We start with an antibody Fv set against an HPr domain-containing protein from Paenibacillus.

Target: MKALKITMQTDGFPVLFAKQLSQAAAAYTSEIRIIWEERNIISDVKSILGLMALEVKKGTVLTLTFDGSDEEQAMELEKLFE

Starting design: VH: QVQLQESGPGLVKPSETLSLTCTVSGGSISSSDFAWGWIRQPPGKGLEWIGSILYGEITYYNPSLKSRVTISVDTSKNQFSLKMNSMTAADTAVYYCARRAALELSPEVDLYALVLAYWGQGTLVTVSS VL: QSALTQPPSVSGAPGQRVAISCTGSSANIGADNSVHWYQQLPRTAPKLLIYGNSKRPSGVPDRFSGSQSGTSASLVITGLQPEDEADYFCQSFDSSLGAKVFGTGTKVTVL

Binder residues carry the prefix H: or L: and target residues carry none, with numbering running sequentially along each chain. All the structures and changes in binding we discuss come from computation, not experiment.

CDR-H3 lies along a target strand, pairing its backbone with Asn40 and Ile42, and reaches the helix at Gly50 and Ala53. H:Arg100 forms a salt bridge with Glu37. CDR-H2 covers the sheet around Ala3 and Ile35, while the light chain meets Glu38, Arg39 and Asn40.

## Step 1: CDR-H1 and CDR-L3

We begin with H:F34Y/L:F93I. H:Phe34 has no lasting target contact, and L:Phe93 rests against Glu38. By the model's reckoning, this variant is a weaker binder than the starting design. Its placement is uncertain, so contacts cannot tell us why.

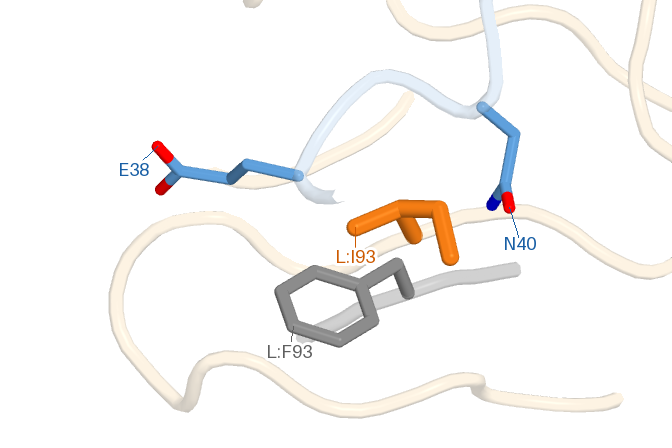
L:F93I is shown near Glu38 and Asn40, with the old side chain gray, the new one orange and target residues blue. In every panel, a dashed line is a polar contact in that particular model; a bond that most other predictions lack is treated as absent in the text.

## Step 2: Around Glu37

In H:Y60F/H:R100K, the tyrosine leans on Glu37 and the arginine pairs with its charge. The predicted result is rough parity with the running best, so we keep the start. H:Phe60 touches Lys5 and Glu37, and H:Lys100 preserves the salt bridge. A ring and a positive charge seem sufficient here.

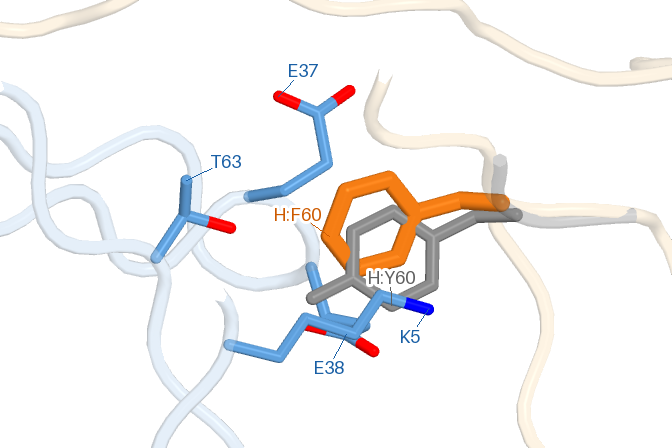
H:Y60F is shown with Lys5, Glu37, Glu38 and Thr63, the old binder laid onto the new pose.

## Step 3: Near Ala3

H:E57M/H:R100K combines that same lysine with a change to H:Glu57, which only grazes Ala3. Judged against the running best, the modeled hold is neither firmer nor looser, and the start stays. Methionine settles against Ala3 and the salt bridge persists, but H:Tyr112 loses its packing with Ile42, so gains and losses may cancel.

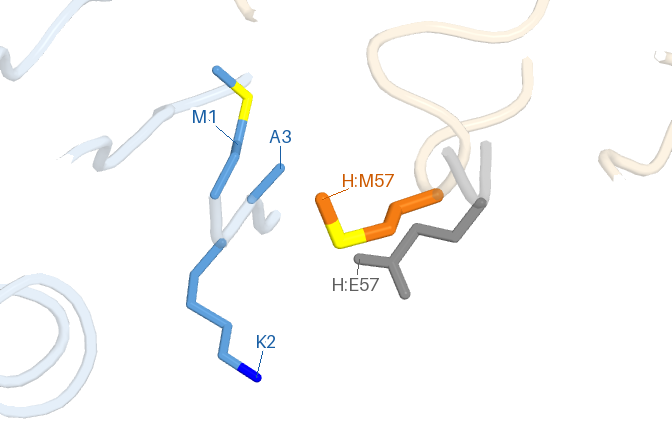
H:E57M is shown beside Met1, Lys2 and Ala3.

## Step 4: Near Met1

Next comes H:S32P/H:Y55F. The serine brushes Met1, and the tyrosine spreads over Met1, Ala3, Ile35 and Thr65. Modeled together, the mutations appear to impair binding. No reliable pose emerges, leaving the cause open.

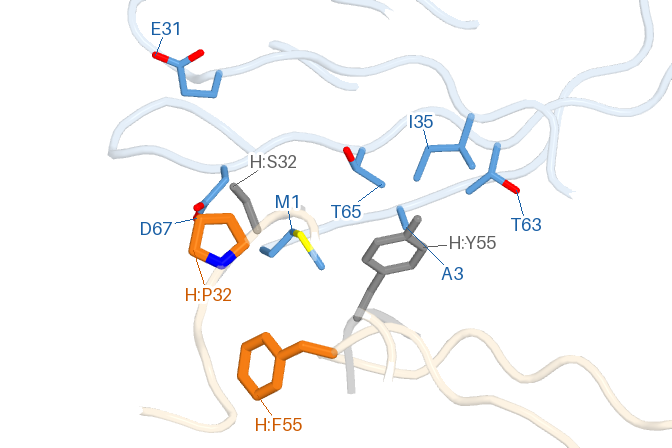
H:S32P/H:Y55F is shown with target residues including Met1, Ala3, Ile35 and Thr65.

## Step 5: Sheet and strand

H:Y55A/H:A113L changes that same tyrosine, along with an alanine that just reaches Asn40. This form is predicted to grip the target far more tightly, and it becomes the running best. H:Ala55 touches only Met1, while H:Leu113 lies against Asn40 and Ile41. Leucine may reinforce the strand pairing, and alanine may let CDR-H2 settle, but we cannot divide the credit.

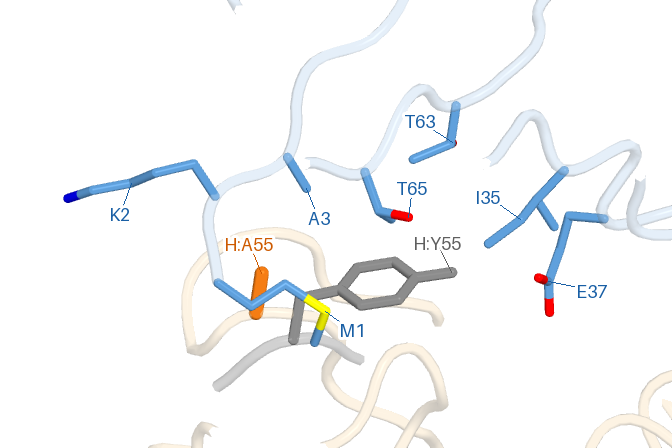
H:Y55A is shown with target residues including Met1, Ala3, Ile35 and Thr65.

## Step 6: Along CDR-H3

Now take H:D110F/H:L114I. The aspartate hydrogen-bonds to Ser43 and Ser47, and the leucine touches Ile35 and Ile42 while its backbone pairs with Asn40. By the model's reckoning, this is a weaker binder than the running best. Phenylalanine cannot keep the Ser47 hydrogen bond, and isoleucine no longer reaches Ile35. Either loss could matter.

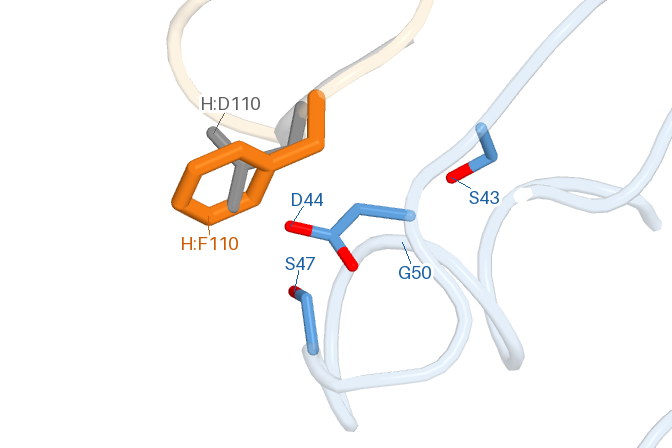
H:D110F is shown with Ser43, Asp44, Ser47 and Gly50.

## Step 7: CDR-H2 and CDR-L3

In H:L54V/L:K100L, H:Leu54 sits on Ile35, Thr63 and Thr65, while L:Lys100 bridges to Glu37 and hydrogen-bonds to Asn40. The computed result is a large loss of binding. Valine only skims the sheet, and leucine makes neither polar bond. Reach probably matters at one site and charge at the other.

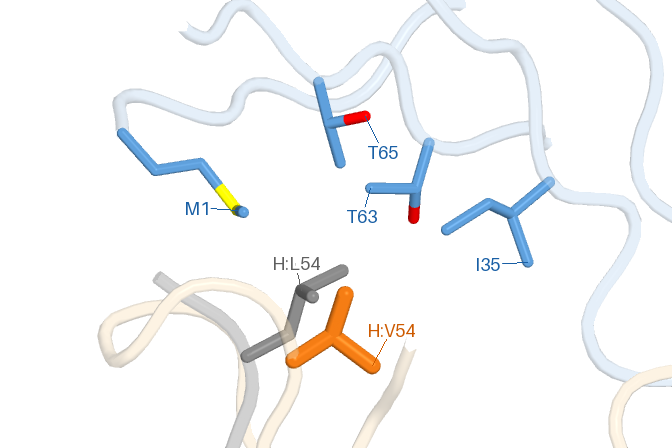
H:L54V is shown with Met1, Ile35, Thr63 and Thr65.

## Step 8: CDR-H1 and CDR-H3

Consider H:D33N/H:Y112D. H:Asp33 pairs with the target's Arg33, close to the like-charged Glu31, and H:Tyr112 meets Ile42 through both backbone and ring. Against the running best, the predicted hold is much looser, and the pose is uncertain. Removing a salt bridge and putting charge beside an isoleucine are both plausible costs.

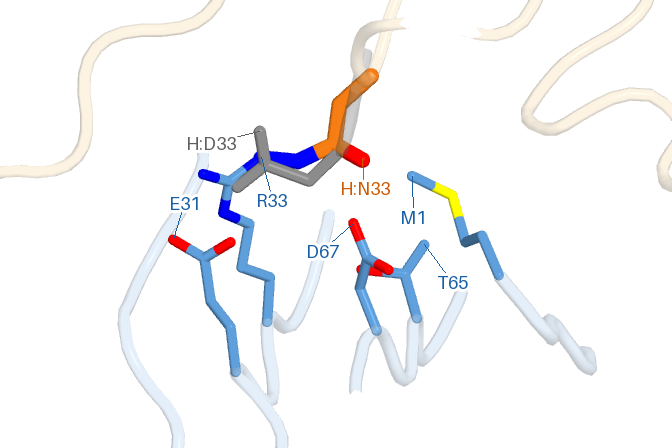
H:D33N is shown with target residues including Glu31 and Arg33.

## Step 9: Glu37 and Thr63

H:Y60P/H:R100K alters the tyrosine, which now touches Glu37 and hydrogen-bonds to Thr63, and the arginine bridging Glu37. In the model, this appears to impair binding. The bridge survives, but proline loses the Thr63 bond. Since lysine was tolerated earlier, suspicion falls on proline, which lacks the aromatic ring and constrains the backbone.

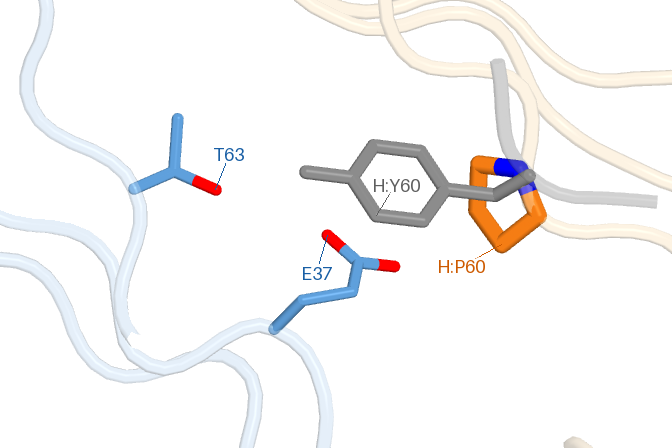
H:Y60P is shown with Glu37 and Thr63.

## Step 10: The CDR-H3 leucines

With H:L111V/H:L114Y, we change the leucine on Ala53 and the one on Ile35 and Ile42. This form is expected to grip far less tightly. Tyrosine keeps its contacts, but valine makes only glancing ones, and neighboring H:Asp110 loses its backbone bond to Ser43. Either the shorter or the bulkier side chain may unseat the loop.

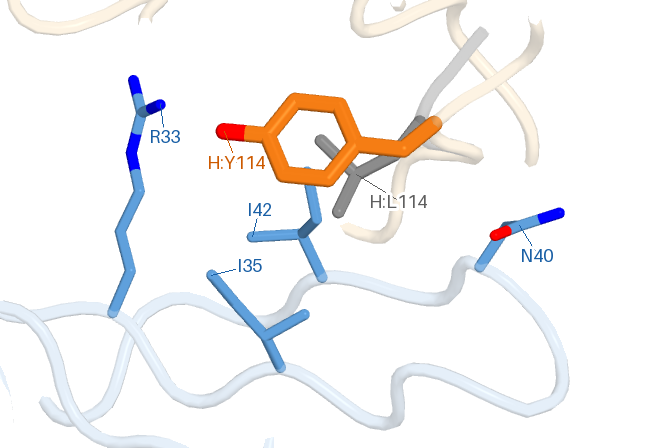
H:L114Y is shown with Arg33, Ile35, Asn40 and Ile42.

## Step 11: Ala3 and Glu37

H:I58G/H:R100Q replaces the isoleucine resting on Ala3 and the arginine paired with Glu37. By the model's reckoning, this is a much weaker binder, with no dependable pose. Glycine has no side chain to pack, and glutamine, unlike lysine, has no charge, so either may be responsible.

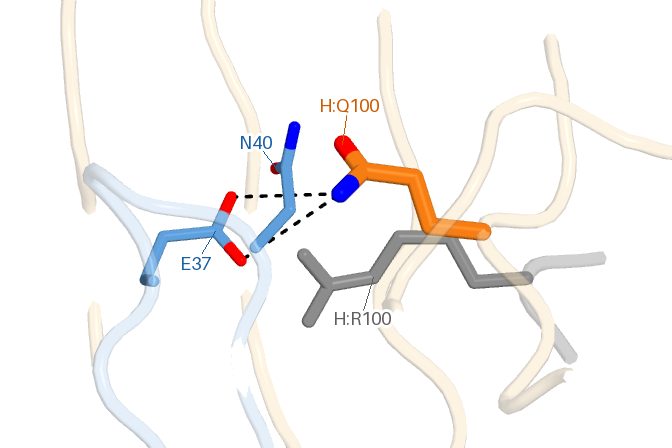
H:R100Q is shown with Glu37 and Asn40.

## Step 12: Both ends of the interface

H:I58F/H:D110G changes that isoleucine on Ala3 and the aspartate bonded to Ser43 and Ser47. The computed result is a large gain, and we carry both mutations forward. H:Phe58 spreads across Ala3, Leu4, Lys5 and Thr63. H:Gly110 pairs backbone to backbone with Asp44, and H:Val109 gains a backbone bond to Ser47. The ring probably covers the sheet better while glycine lets the loop draw close, though neither is tested alone.

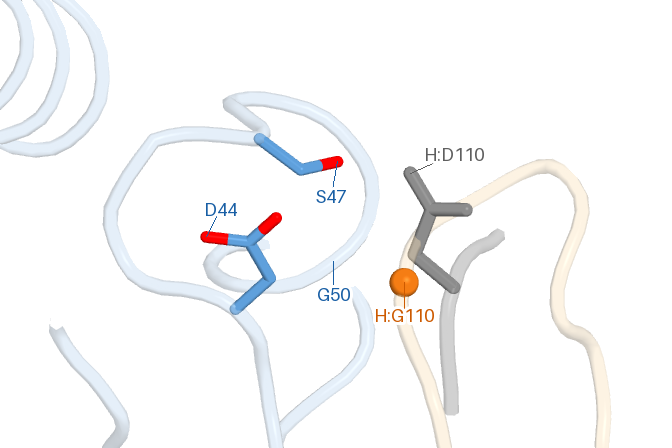
H:D110G is shown with Asp44, Ser47 and Gly50.

## Step 13: Across the sheet

In H:L54T/H:F58K, the leucine touches Ile35 and Thr63, and the phenylalanine covers the patch we just saw. Judged against the running best, the modeled hold is far looser. Threonine has no stable contact, and lysine touches only Lys5, a like charge. This surface seems to need larger nonpolar side chains.

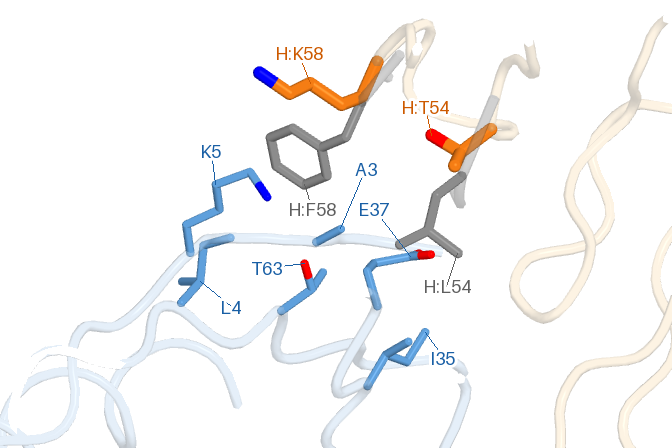
H:L54T/H:F58K is shown with Ala3, Leu4, Lys5, Ile35, Glu37 and Thr63.

## Step 14: CDR-H3 and CDR-L3

H:A101V/L:S95D changes residues with no persistent target contact. In the model, it appears to enhance binding, so it becomes the running best. L:Asp95 forms a salt bridge with Arg39, and L:Asn33 also closes against that arginine. The charge pair is the likeliest reason, although H:Val101, still off the target, could help indirectly.

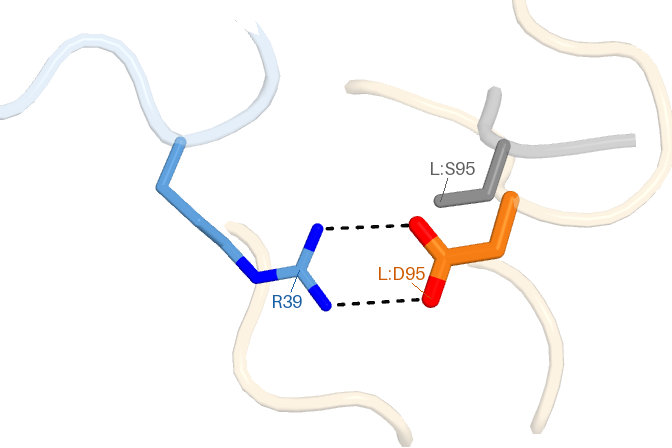
L:S95D is shown with Arg39.

## Step 15: The CDR-H2 rings

H:F58E/H:Y60D replaces the ring spanning Ala3 to Lys5 and Thr63, and the ring on Glu37. This form is predicted to grip far less tightly. H:Glu58 loses Thr63, and H:Asp60 sits beside the negative Glu37. Repulsion and lost aromatic packing are likely causes.

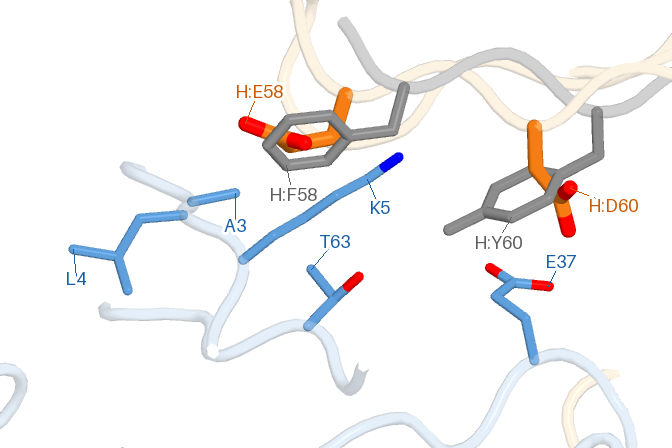
H:F58E/H:Y60D is shown with Ala3, Leu4, Lys5, Glu37 and Thr63.

## Step 16: Along the strand

In H:G110H/H:L113R, the glycine pairs with Asp44 and the leucine lies on Asn40 and Ile41. By the model's reckoning, this is a far weaker binder. Arginine keeps those contacts and adds a bond to the Arg39 backbone, but histidine loses the Asp44 pairing, and H:Leu111 leaves Ser43 and Gly50. Crowding at the loop tip may be the problem.

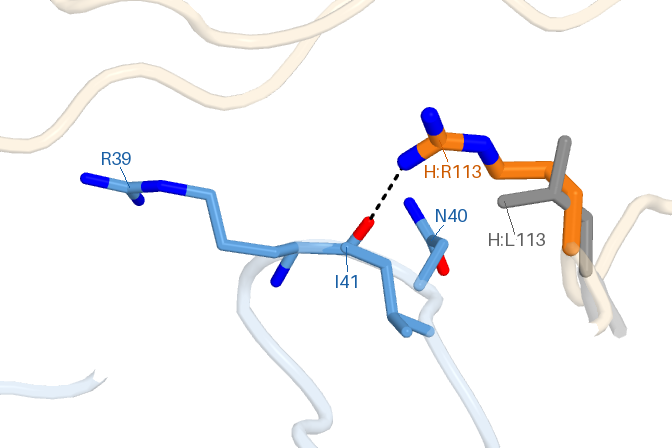
H:L113R is shown with Arg39, Asn40 and Ile41.

## Step 17: Asp44 and Arg39

H:G110E/L:D95Q changes the glycine bonded to Asp44 and the aspartate bridging Arg39. The computed result is a large loss relative to the running best. Glutamate hydrogen-bonds to Ser47, but the Asp44 pairing goes, as does H:Val109's bond to Ser47. Glutamine lets go of Arg39. Both mutations probably cost something.

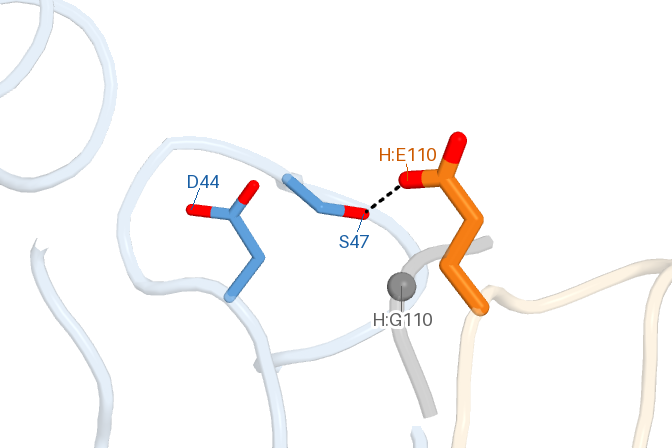
H:G110E is shown with Asp44 and Ser47.

## Step 18: Met1 and Asn40

In H:S31G/H:L114R, the serine grazes Met1, while the leucine touches Asn40 and Ile42. The modeled hold is much looser than the running best's. Glycine still grazes Met1. Arginine keeps the backbone pairing but loses packing with Asn40, and H:Phe34 leaves Ile35. A long, charged side chain may fit this partly nonpolar spot poorly.

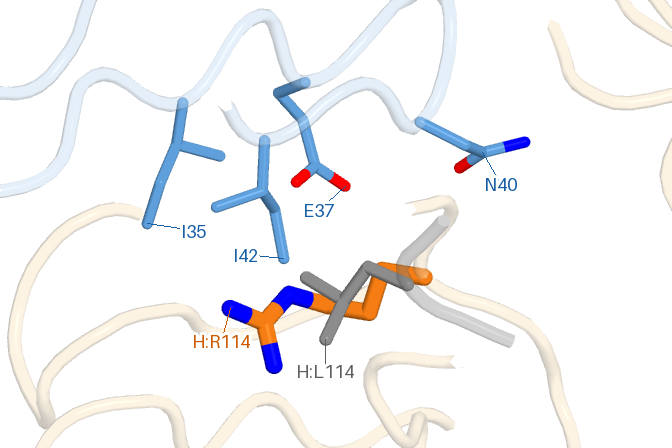
H:L114R is shown with Ile35, Glu37, Asn40 and Ile42.

## What the target wants

The best design overall comes from step 14 and carries H:Y55A/H:I58F/H:A101V/H:D110G/H:A113L/L:S95D. It is predicted to bind far better than the start, with a confidently modeled interface.

Final design: VH: QVQLQESGPGLVKPSETLSLTCTVSGGSISSSDFAWGWIRQPPGKGLEWIGSILAGEFTYYNPSLKSRVTISVDTSKNQFSLKMNSMTAADTAVYYCARRVALELSPEVGLYLLVLAYWGQGTLVTVSS VL: QSALTQPPSVSGAPGQRVAISCTGSSANIGADNSVHWYQQLPRTAPKLLIYGNSKRPSGVPDRFSGSQSGTSASLVITGLQPEDEADYFCQSFDDSLGAKVFGTGTKVTVL

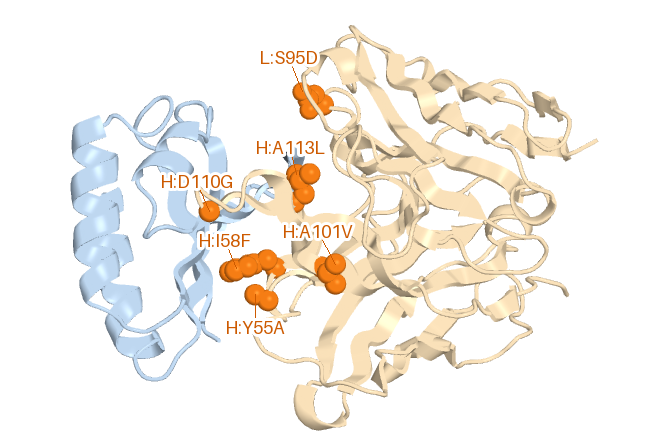
The whole final complex is shown with the target pale blue, the binder pale orange and side chains that differ from the start as orange spheres.

With the caution that mutations came in pairs, the predictions favor a CDR-H3 whose backbone follows the target from Asn40 to Asp44, with glycine at H:110 and leucines at H:111, H:113 and H:114. Over the sheet, they favor leucine at H:54 and phenylalanine at H:58, with a small residue at H:55. Glu37 suits an aromatic neighbor at H:60 and positive charges at H:100 and L:100, while Arg39 suits aspartate at L:95.

They argue against bulk at H:110, shortened or charged side chains on the nonpolar patches, an acid beside Glu37, and neutralizing the salt bridges.